A binder for this site on a bacterial 4-hydroxybenzoyl-CoA thioesterase had to satisfy the backbone hydrogen-bonding groups along the edge of a β-strand, while accommodating nearby aromatic rings, scattered charges and a polar loop.

Target sequence: MLHEFHTQRRIEFADTDLAGIVHFARFFIFMETAEHEFLRSLGASVDMTIDGKKIGWPRLAASCEYLSPAKFENILDIHLTVARKGTKSMTYKFEFKRGESIIARGQVSSACCVIESGNKLKAIPIPDFIAEKIQEAPASEDRR

Starting minibinder, 67 residues: GDDERRGVTVTFERLPGGSVKVDYDFNVEDWAELQKAKSAALRFSHAGLDEFLRNPPFRFTLDIDLN

A model of the two together, with the target as the first chain:
Amino acid sequence: MLHEFHTQRRIEFADTDLAGIVHFARFFIFMETAEHEFLRSLGASVDMTIDGKKIGWPRLAASCEYLSPAKFENILDIHLTVARKGTKSMTYKFEFKRGESIIARGQVSSACCVIESGNKLKAIPIPDFIAEKIQEAPASEDRR
Amino acid sequence: GDDERRGVTVTFERLPGGSVKVDYDFNVEDWAELQKAKSAALRFSHAGLDEFLRNPPFRFTLDIDLN
Repeated sequence: MLHEFHTQRRIEFADTDLAGIVHFARFFIFMETAEHEFLRSLGASVDMTIDGKKIGWPRLAASCEYLSPAKFENILDIHLTVARKGTKSMTYKFEFKRGESIIARGQVSSACCVIESGNKLKAIPIPDFIAEKIQEAPASEDRR
Repeated sequence: GDDERRGVTVTFERLPGGSVKVDYDFNVEDWAELQKAKSAALRFSHAGLDEFLRNPPFRFTLDIDLN
């Protein structure tokens, strides 16, 4: 069972403003992409069909604290931890680093849903195939 | 009204130590609404952040309706 995931992202020109600094809103894309990579590493996807039903992970909430700028060509180390595993939802925390420097910290929550006809969303328990592979990170106020 | 307003609430906050936190809280019922809310959040977050930095309250909130 996994409670964390590590990945990297190179800052591309399209991620930056005219000064070469990452637009702060791009970190939500980085978190979303890291979440997708985590699910992919479990043999799952944010867009999959199980028993003829389309499963999605609509975003409930997201937040990010920006501590230091990142620039074009920087490579950010991204650390995802499973902060909360609910019956029908997940909360992930993210730490973005450049070397030893902490760039940003973020959090996203998503619900596991069936996408019904007309694109309606209905929350369901996380499929066992996925749920059995994930556990919450150990409770700690000051993990490093 | 706890489920009649559909959209996203964006909050900007200055934290002790000088960092800025941005929060999105989504209230949507279908996949198409979610995509519209995400796009609106990104678009208005740039303008909202600029206003927040020019007029420095400790907390500033935008409620973005999908209509």

All structures and binding outcomes here were computational estimates, and none was measured. In the starting model, the binder's second strand paired with target L60, A62, C64 and Y66. The following loop and the start of the helix met target N119 and L121, and the helix ran on toward target F24. Each mutant was made from the best design so far, the incumbent. Residues not labelled as the target's belong to the binder.

## L15H+S19Y+E29Q

L15, in the first strand, lay against target E65. S19, in the second, hydrogen-bonded to that glutamate and touched target L67, while loop residue E29 made a backbone hydrogen bond with target L121. Predicted affinity fell sharply. No reliable pose emerged, leaving the responsible edit unidentified.

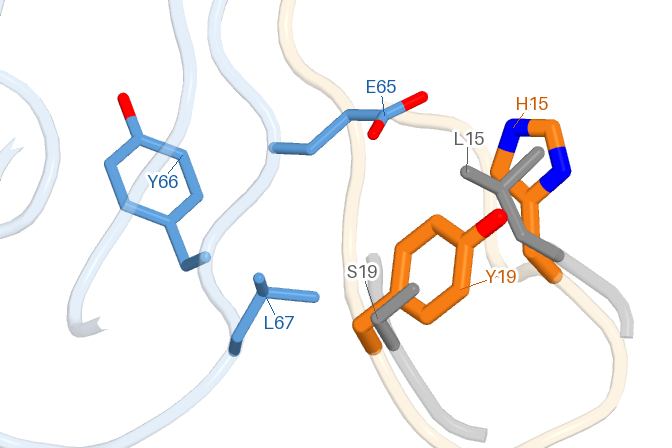
S19Y and L15H near target E65, Y66 and L67, with old side chains gray, new ones orange and target residues blue. Here and below, any dashes link polar atoms that lie close in one sampled model; the text counts only contacts that most of the models share.

## F12Y+L49V

F12 in the first strand and L49 in the helix both rested on target F24. The mutant ranked worse and could not be placed with confidence. Adding a hydroxyl to one side chain and shortening the other may have spoiled the nonpolar cover over that ring.

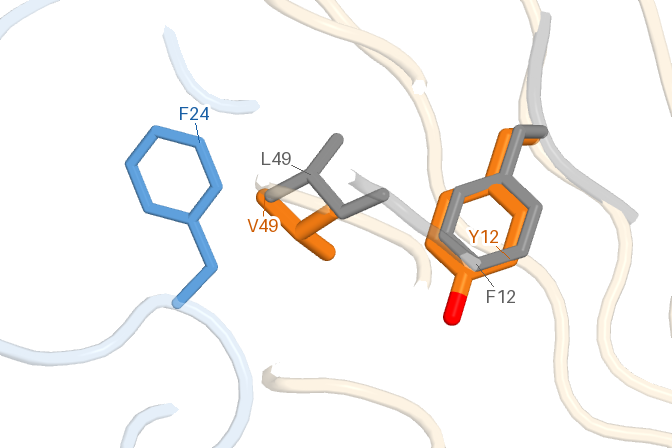
L49V and F12Y beside target F24.

## L34P+K38R

In the helix, L34 contacted target P58 and K38 formed a salt bridge with target E32. The predicted effect was strongly negative. There was no dependable complex to inspect, but proline lacks the amide hydrogen a helix needs, making it a likelier cause than the charge-preserving arginine.

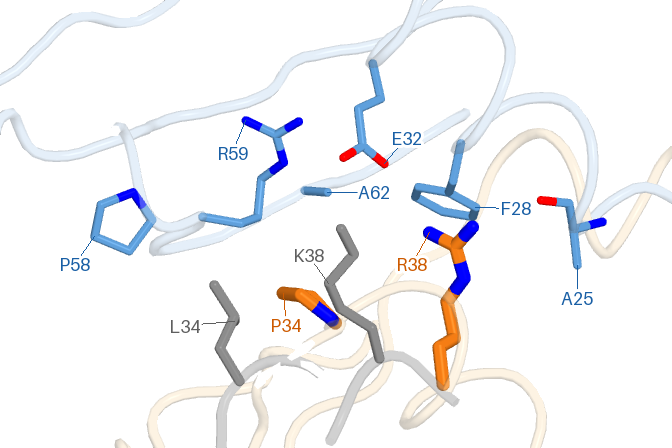
K38R and L34P laid onto the incumbent's pose, near target E32, P58 and R59.

## V22I+D30T

V22, in the pairing strand, sat among target F24, F28 and Y66, its backbone bonded to target C64. D30 in the loop touched target N119. Predicted binding was improved, and this mutant became the incumbent.

I22 kept those contacts except target F28, T30 still touched target N119, and F26 lost contact with target R59. The larger isoleucine may have fitted the aromatic patch better, although the gain could have come from either edit.

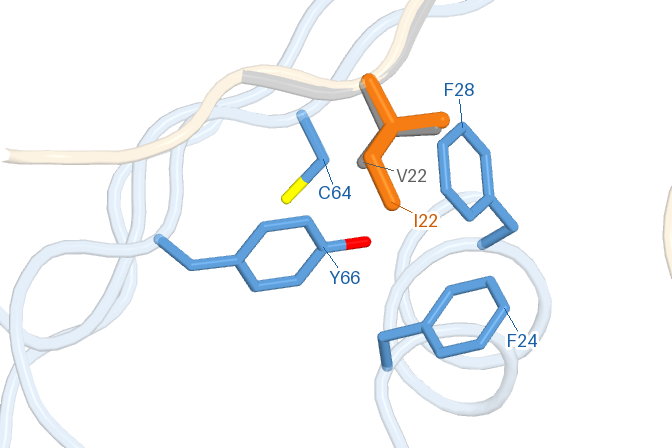
V22I among target F24, F28, C64 and Y66.

## Y24L+K38E

Strand residue Y24 leaned on target F28 and paired with target A62, while K38 had its salt bridge to target E32. Predicted binding was essentially unchanged, and neither edit was kept.

L24 preserved both contacts, suggesting that a ring was dispensable there, and L42 gained a contact with target I29. E38 sat near the like charge of target E32 but bridged to target R59, so repulsion and attraction may have cancelled.

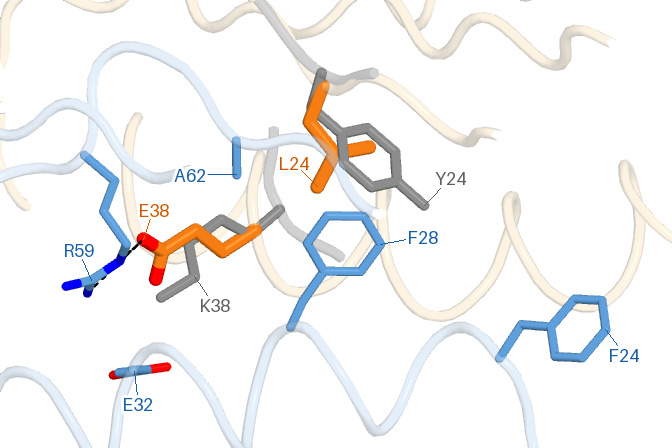
Y24L and K38E with target F28, E32, R59 and A62.

## V20K+W31I

V20 paired through its backbone with target Y66. W31, at the start of the helix, contacted target P58, I115, N119 and L121 and made a backbone bond to that asparagine. The mutant ranked far worse, with no trustworthy pose. A charge beside the aromatic patch or a β-branched residue in the helix could each have been costly.

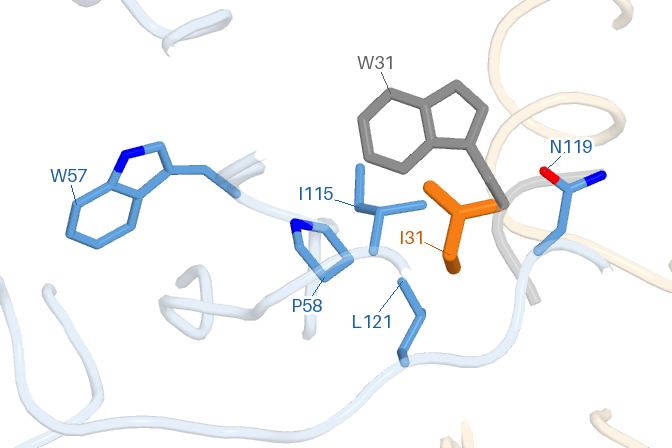
W31I near target P58, I115, N119 and L121.

## D23T+W31L

D23 lay against target S63 in the strand pairing, and W31 spanned target P58, I115, N119 and L121. Predicted affinity rose, so both edits joined V22I+D30T in the incumbent.

T23 still touched target S63, whereas L31 retained only its contact and backbone bond with target N119. The contacts did not explain the gain. Threonine's preference for strands and leucine's for helices may have contributed.

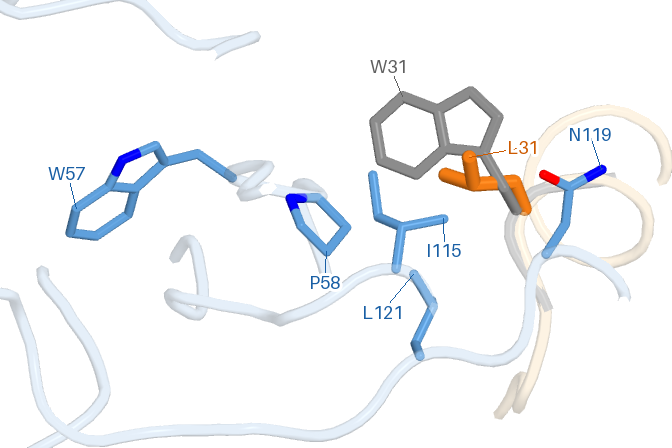
W31L near target P58, I115, N119 and L121.

## L15Q+I22V

L15 touched target E65, and I22, here returned to valine, nestled against target F24 and Y66. Predicted binding was reduced. Q15 still reached target E65 and V22 regained target F28, but H46 lost contact with target F24. This fitted a preference for isoleucine at position 22, though L15Q could also have been responsible.

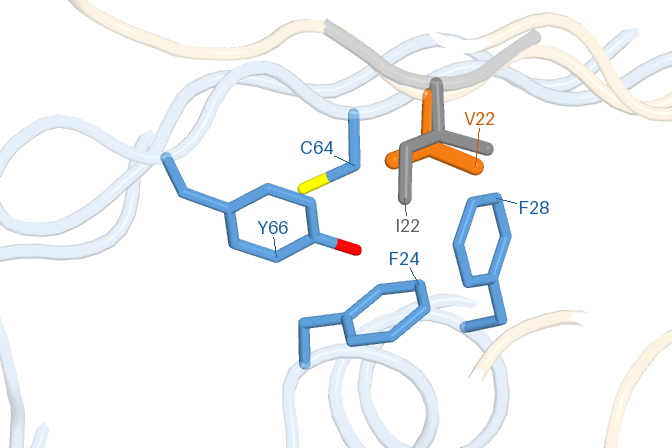
I22V among target F24, F28, C64 and Y66.

## V20K+F26S+K38L

V20 and F26 held opposite ends of the strand pairing, at target Y66 and L60, with F26 also resting on that leucine. K38 by now only grazed target E32. Predicted affinity fell steeply, and the binder's placement became uncertain. V20K had again accompanied a large loss, but removing the F26 ring was also a plausible cause.

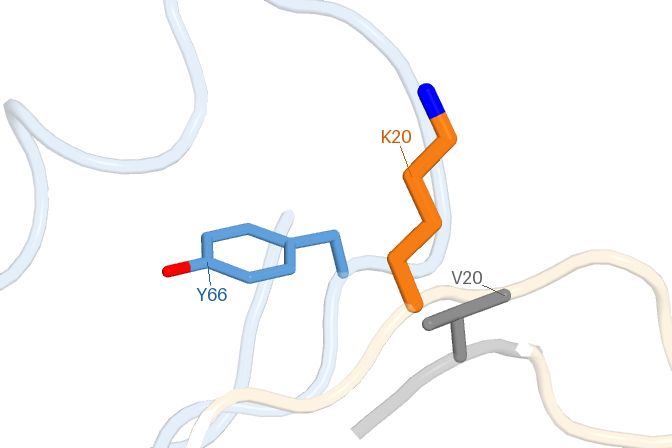
V20K beside target Y66.

## T23Q+L31S

T23 contacted target S63, and L31 both touched target N119 and bonded to its backbone. The predicted effect was neutral, so the incumbent stayed. Q23 kept its neighbor, while S31 kept only the backbone bond, suggesting that a large side chain was not essential at position 31.

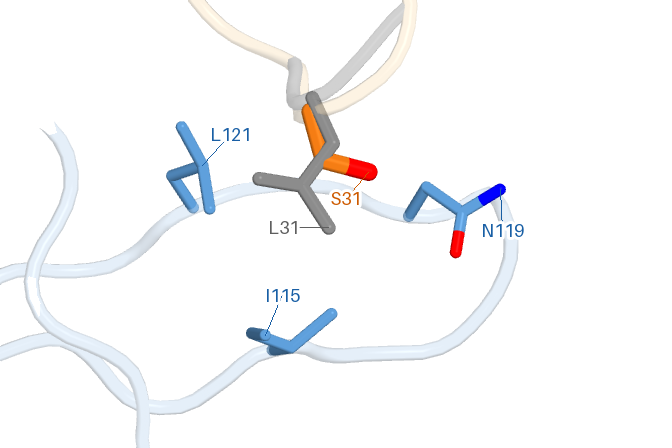
L31S with target I115, N119 and L121.

## V20I+E29F

V20 in the strand and E29 in the loop made backbone hydrogen bonds with target Y66 and L121, respectively. This mutant ranked far worse. Both bonds survived, yet S45 and H46 in the helix came away from target F24. A hydrophobic ring may have suited the loop poorly, but the local contacts did not account for so large a drop.

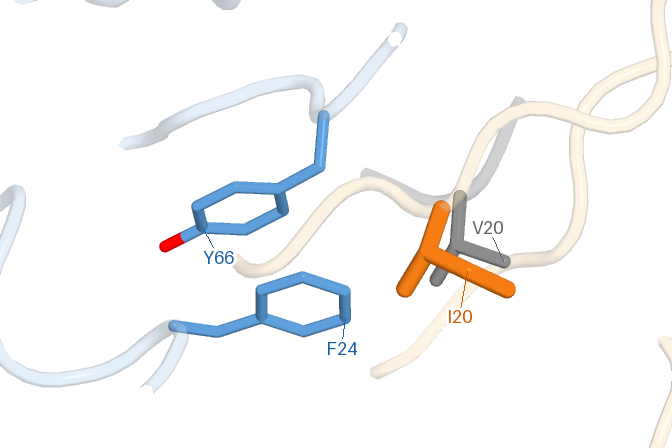
V20I near target F24 and Y66.

## S19R+T30I

S19 hydrogen-bonded to target E65 and touched target L67, while T30 lay against target N119 and K120. Predicted binding was greatly reduced, and no convincing complex was found. Both edits replaced a small hydroxyl-bearing residue with a bulkier one, so crowding at either end of the interface was possible.

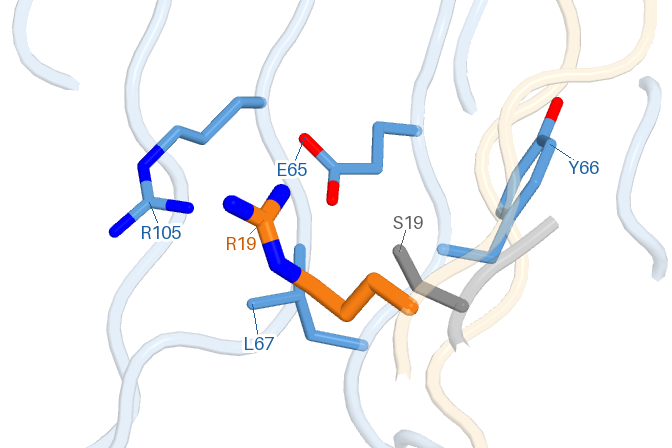
S19R laid onto the incumbent's pose, near target E65, Y66, L67 and R105.

## L31K+L49F

At opposite ends of the helix, L31 met target N119 and L49 met target F24. The predicted effect was negative. Both new residues kept those partners, but H46 no longer reached target F24. The bulkier F49 may have nudged the helix, although a cost from the lysine could not be excluded.

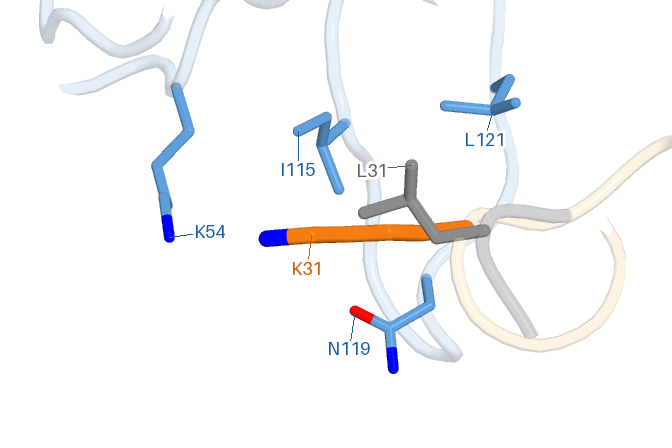
L31K with target K54, I115, N119 and L121.

## L15T+K21L

L15 and K21, on adjacent strands, both contacted target E65. Predicted affinity fell. The replacements still touched that glutamate and L21 added target C64, but L31 lost its packing against target N119, as did H46 against target F24. Removing a positive charge beside an acidic residue may have been part of the cost.

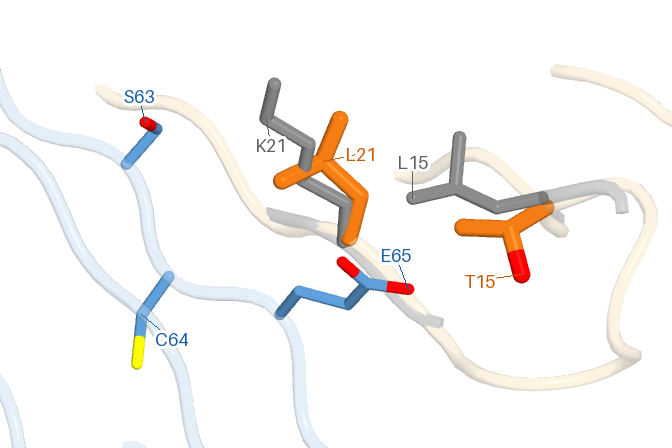
K21L and L15T along target S63, C64 and E65.

## I22H+D25W+H46L

In the strand, I22 sat against target F24 and Y66, and D25 scarcely reached target L60 and A61. H46 in the helix touched target H23 and F24. The mutant ranked much worse.

H22 kept the same neighbors and W25 met target A61, but neither L46 nor S45 contacted target F24. A polar imidazole in the aromatic patch and a less engaged helix were both plausible causes.

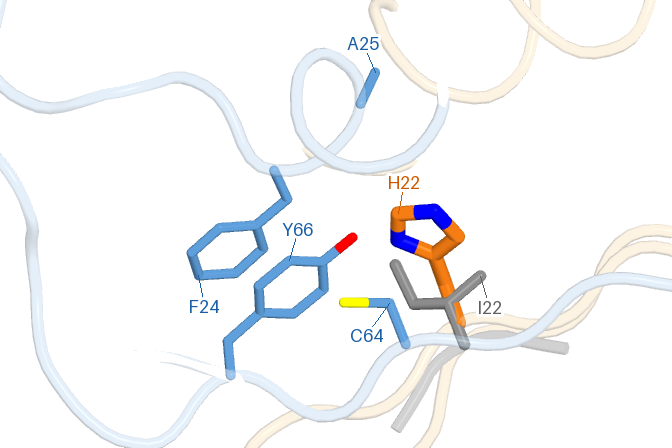
I22H among target F24, A25, C64 and Y66.

## E29V+L31Q

E29 and L31 were bonded to the backbone of target L121 and N119, with L31 also lying against the latter. Predicted binding was reduced.

Both bonds persisted, but Q31 lost the packing. Farther along, L42 gained target I29 while S45 and H46 left target F24. The similar loss with E29F hinted that hydrophobic residues were unwelcome at position 29.

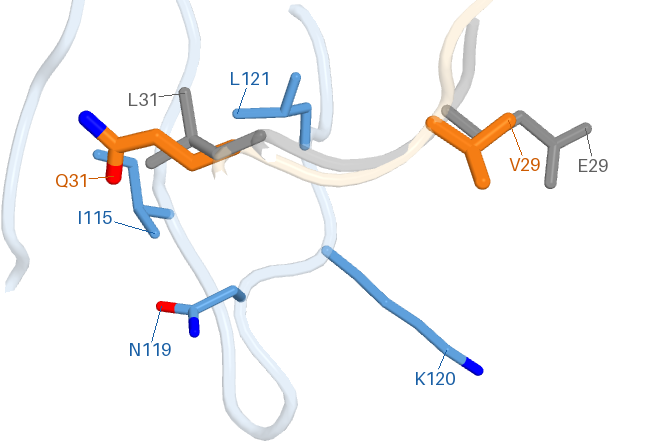
L31Q and E29V near target I115, N119, K120 and L121.

## K21F+L42F+L49R

K21 lay beside target E65, while in the helix L42 brushed target A25 and L49 covered target F24. The predicted effect was strongly negative, and the pose was unreliable. Putting a charge against the aromatic patch and removing one beside the glutamate could both have mismatched the surface.

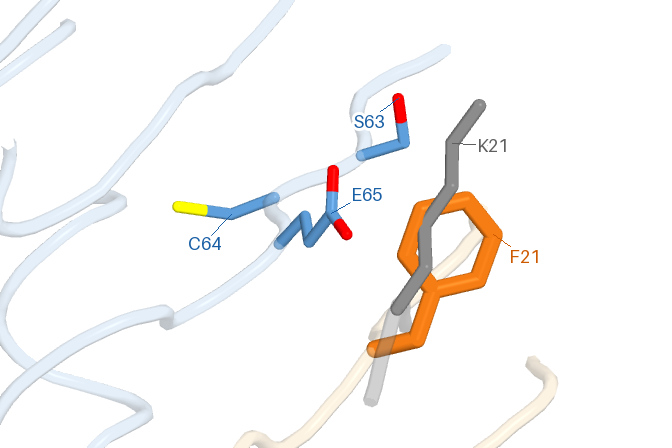
K21F beside target S63, C64 and E65.

## S19A+D25Q

In the pairing strand, S19 hydrogen-bonded to target E65, and D25 made only glancing contact with target L60 and A61. The mutant ranked about the same and was not kept. A19 lost the hydrogen bond and merely skimmed target Y66 and L67, while Q25 stayed peripheral. Small size may therefore have mattered more than the hydroxyl at position 19.

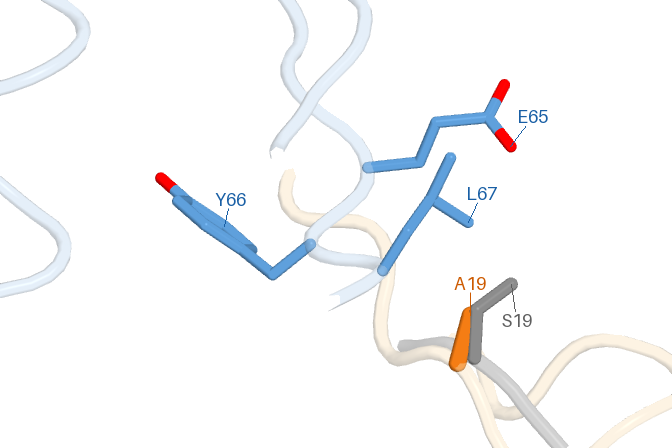
S19A near target E65, Y66 and L67.

## V20I+E29R+A32D

V20 and E29 made backbone bonds with target Y66 and L121, whereas A32, early in the helix, had no consistent target contact. Predicted affinity rose, and the mutant became the incumbent.

Both backbone bonds remained, and D32 added a hydrogen bond to target N119. That bond, or aspartate's suitability for a helix's first turn, may have helped. Since V20I had also appeared in a large loss with E29F, the difference between those mutants lay at positions 29 and 32.

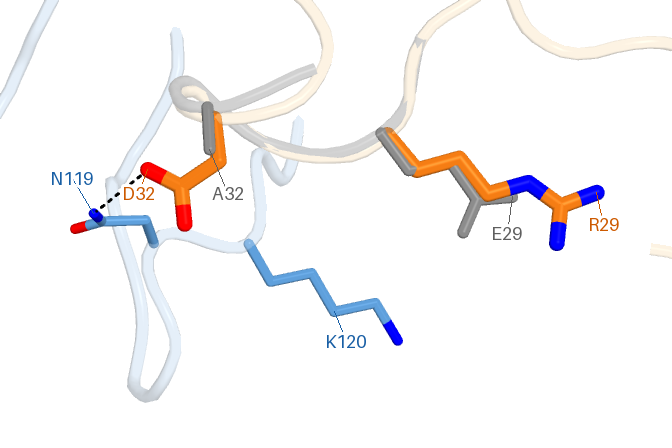
E29R and A32D beside target N119 and K120.

## The resulting design

The last incumbent was the best overall. It carried V20I+V22I+D23T+E29R+D30T+W31L+A32D, ranked far better than the start and had a confidently predicted interface.

Final sequence: GDDERRGVTVTFERLPGGSIKITYDFNVRTLDELQKAKSAALRFSHAGLDEFLRNPPFRFTLDIDLN

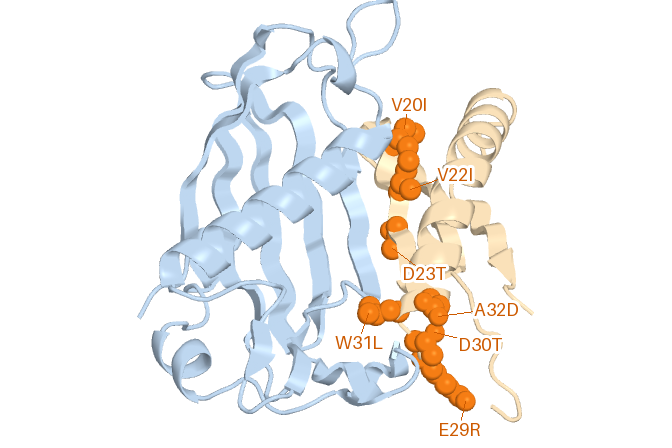
The whole final complex, with the target pale blue, the binder pale orange and side chains that differ from the start as orange spheres.

## What the predictions favored

The favored interface rested on backbone pairing of binder positions 20, 22, 24 and 26 with target Y66, C64, A62 and L60, extended by positions 29 and 31 to target L121 and N119. Side-chain preferences were inferences, because every mutant combined edits.

Along the strand, the predictions favored nonpolar residues: valine or isoleucine at 20, isoleucine at 22, tyrosine or leucine at 24 and the original phenylalanine at 26. They also favored a small residue at 19, with L15 and K21 beside target E65. Near the target's loop, the best combination was polar R29, T30 and D32 with L31, although serine appeared tolerable at 31. S45, H46 and L49 covered target F24, and loss of contact there from position 46 recurred in poorer mutants.

Changes to avoid, on these predictions, were charged or polar residues at 20, 22 and 49, resizing L49, bulk at 19, hydrophobic replacements at 21 and 29, and proline within the helix.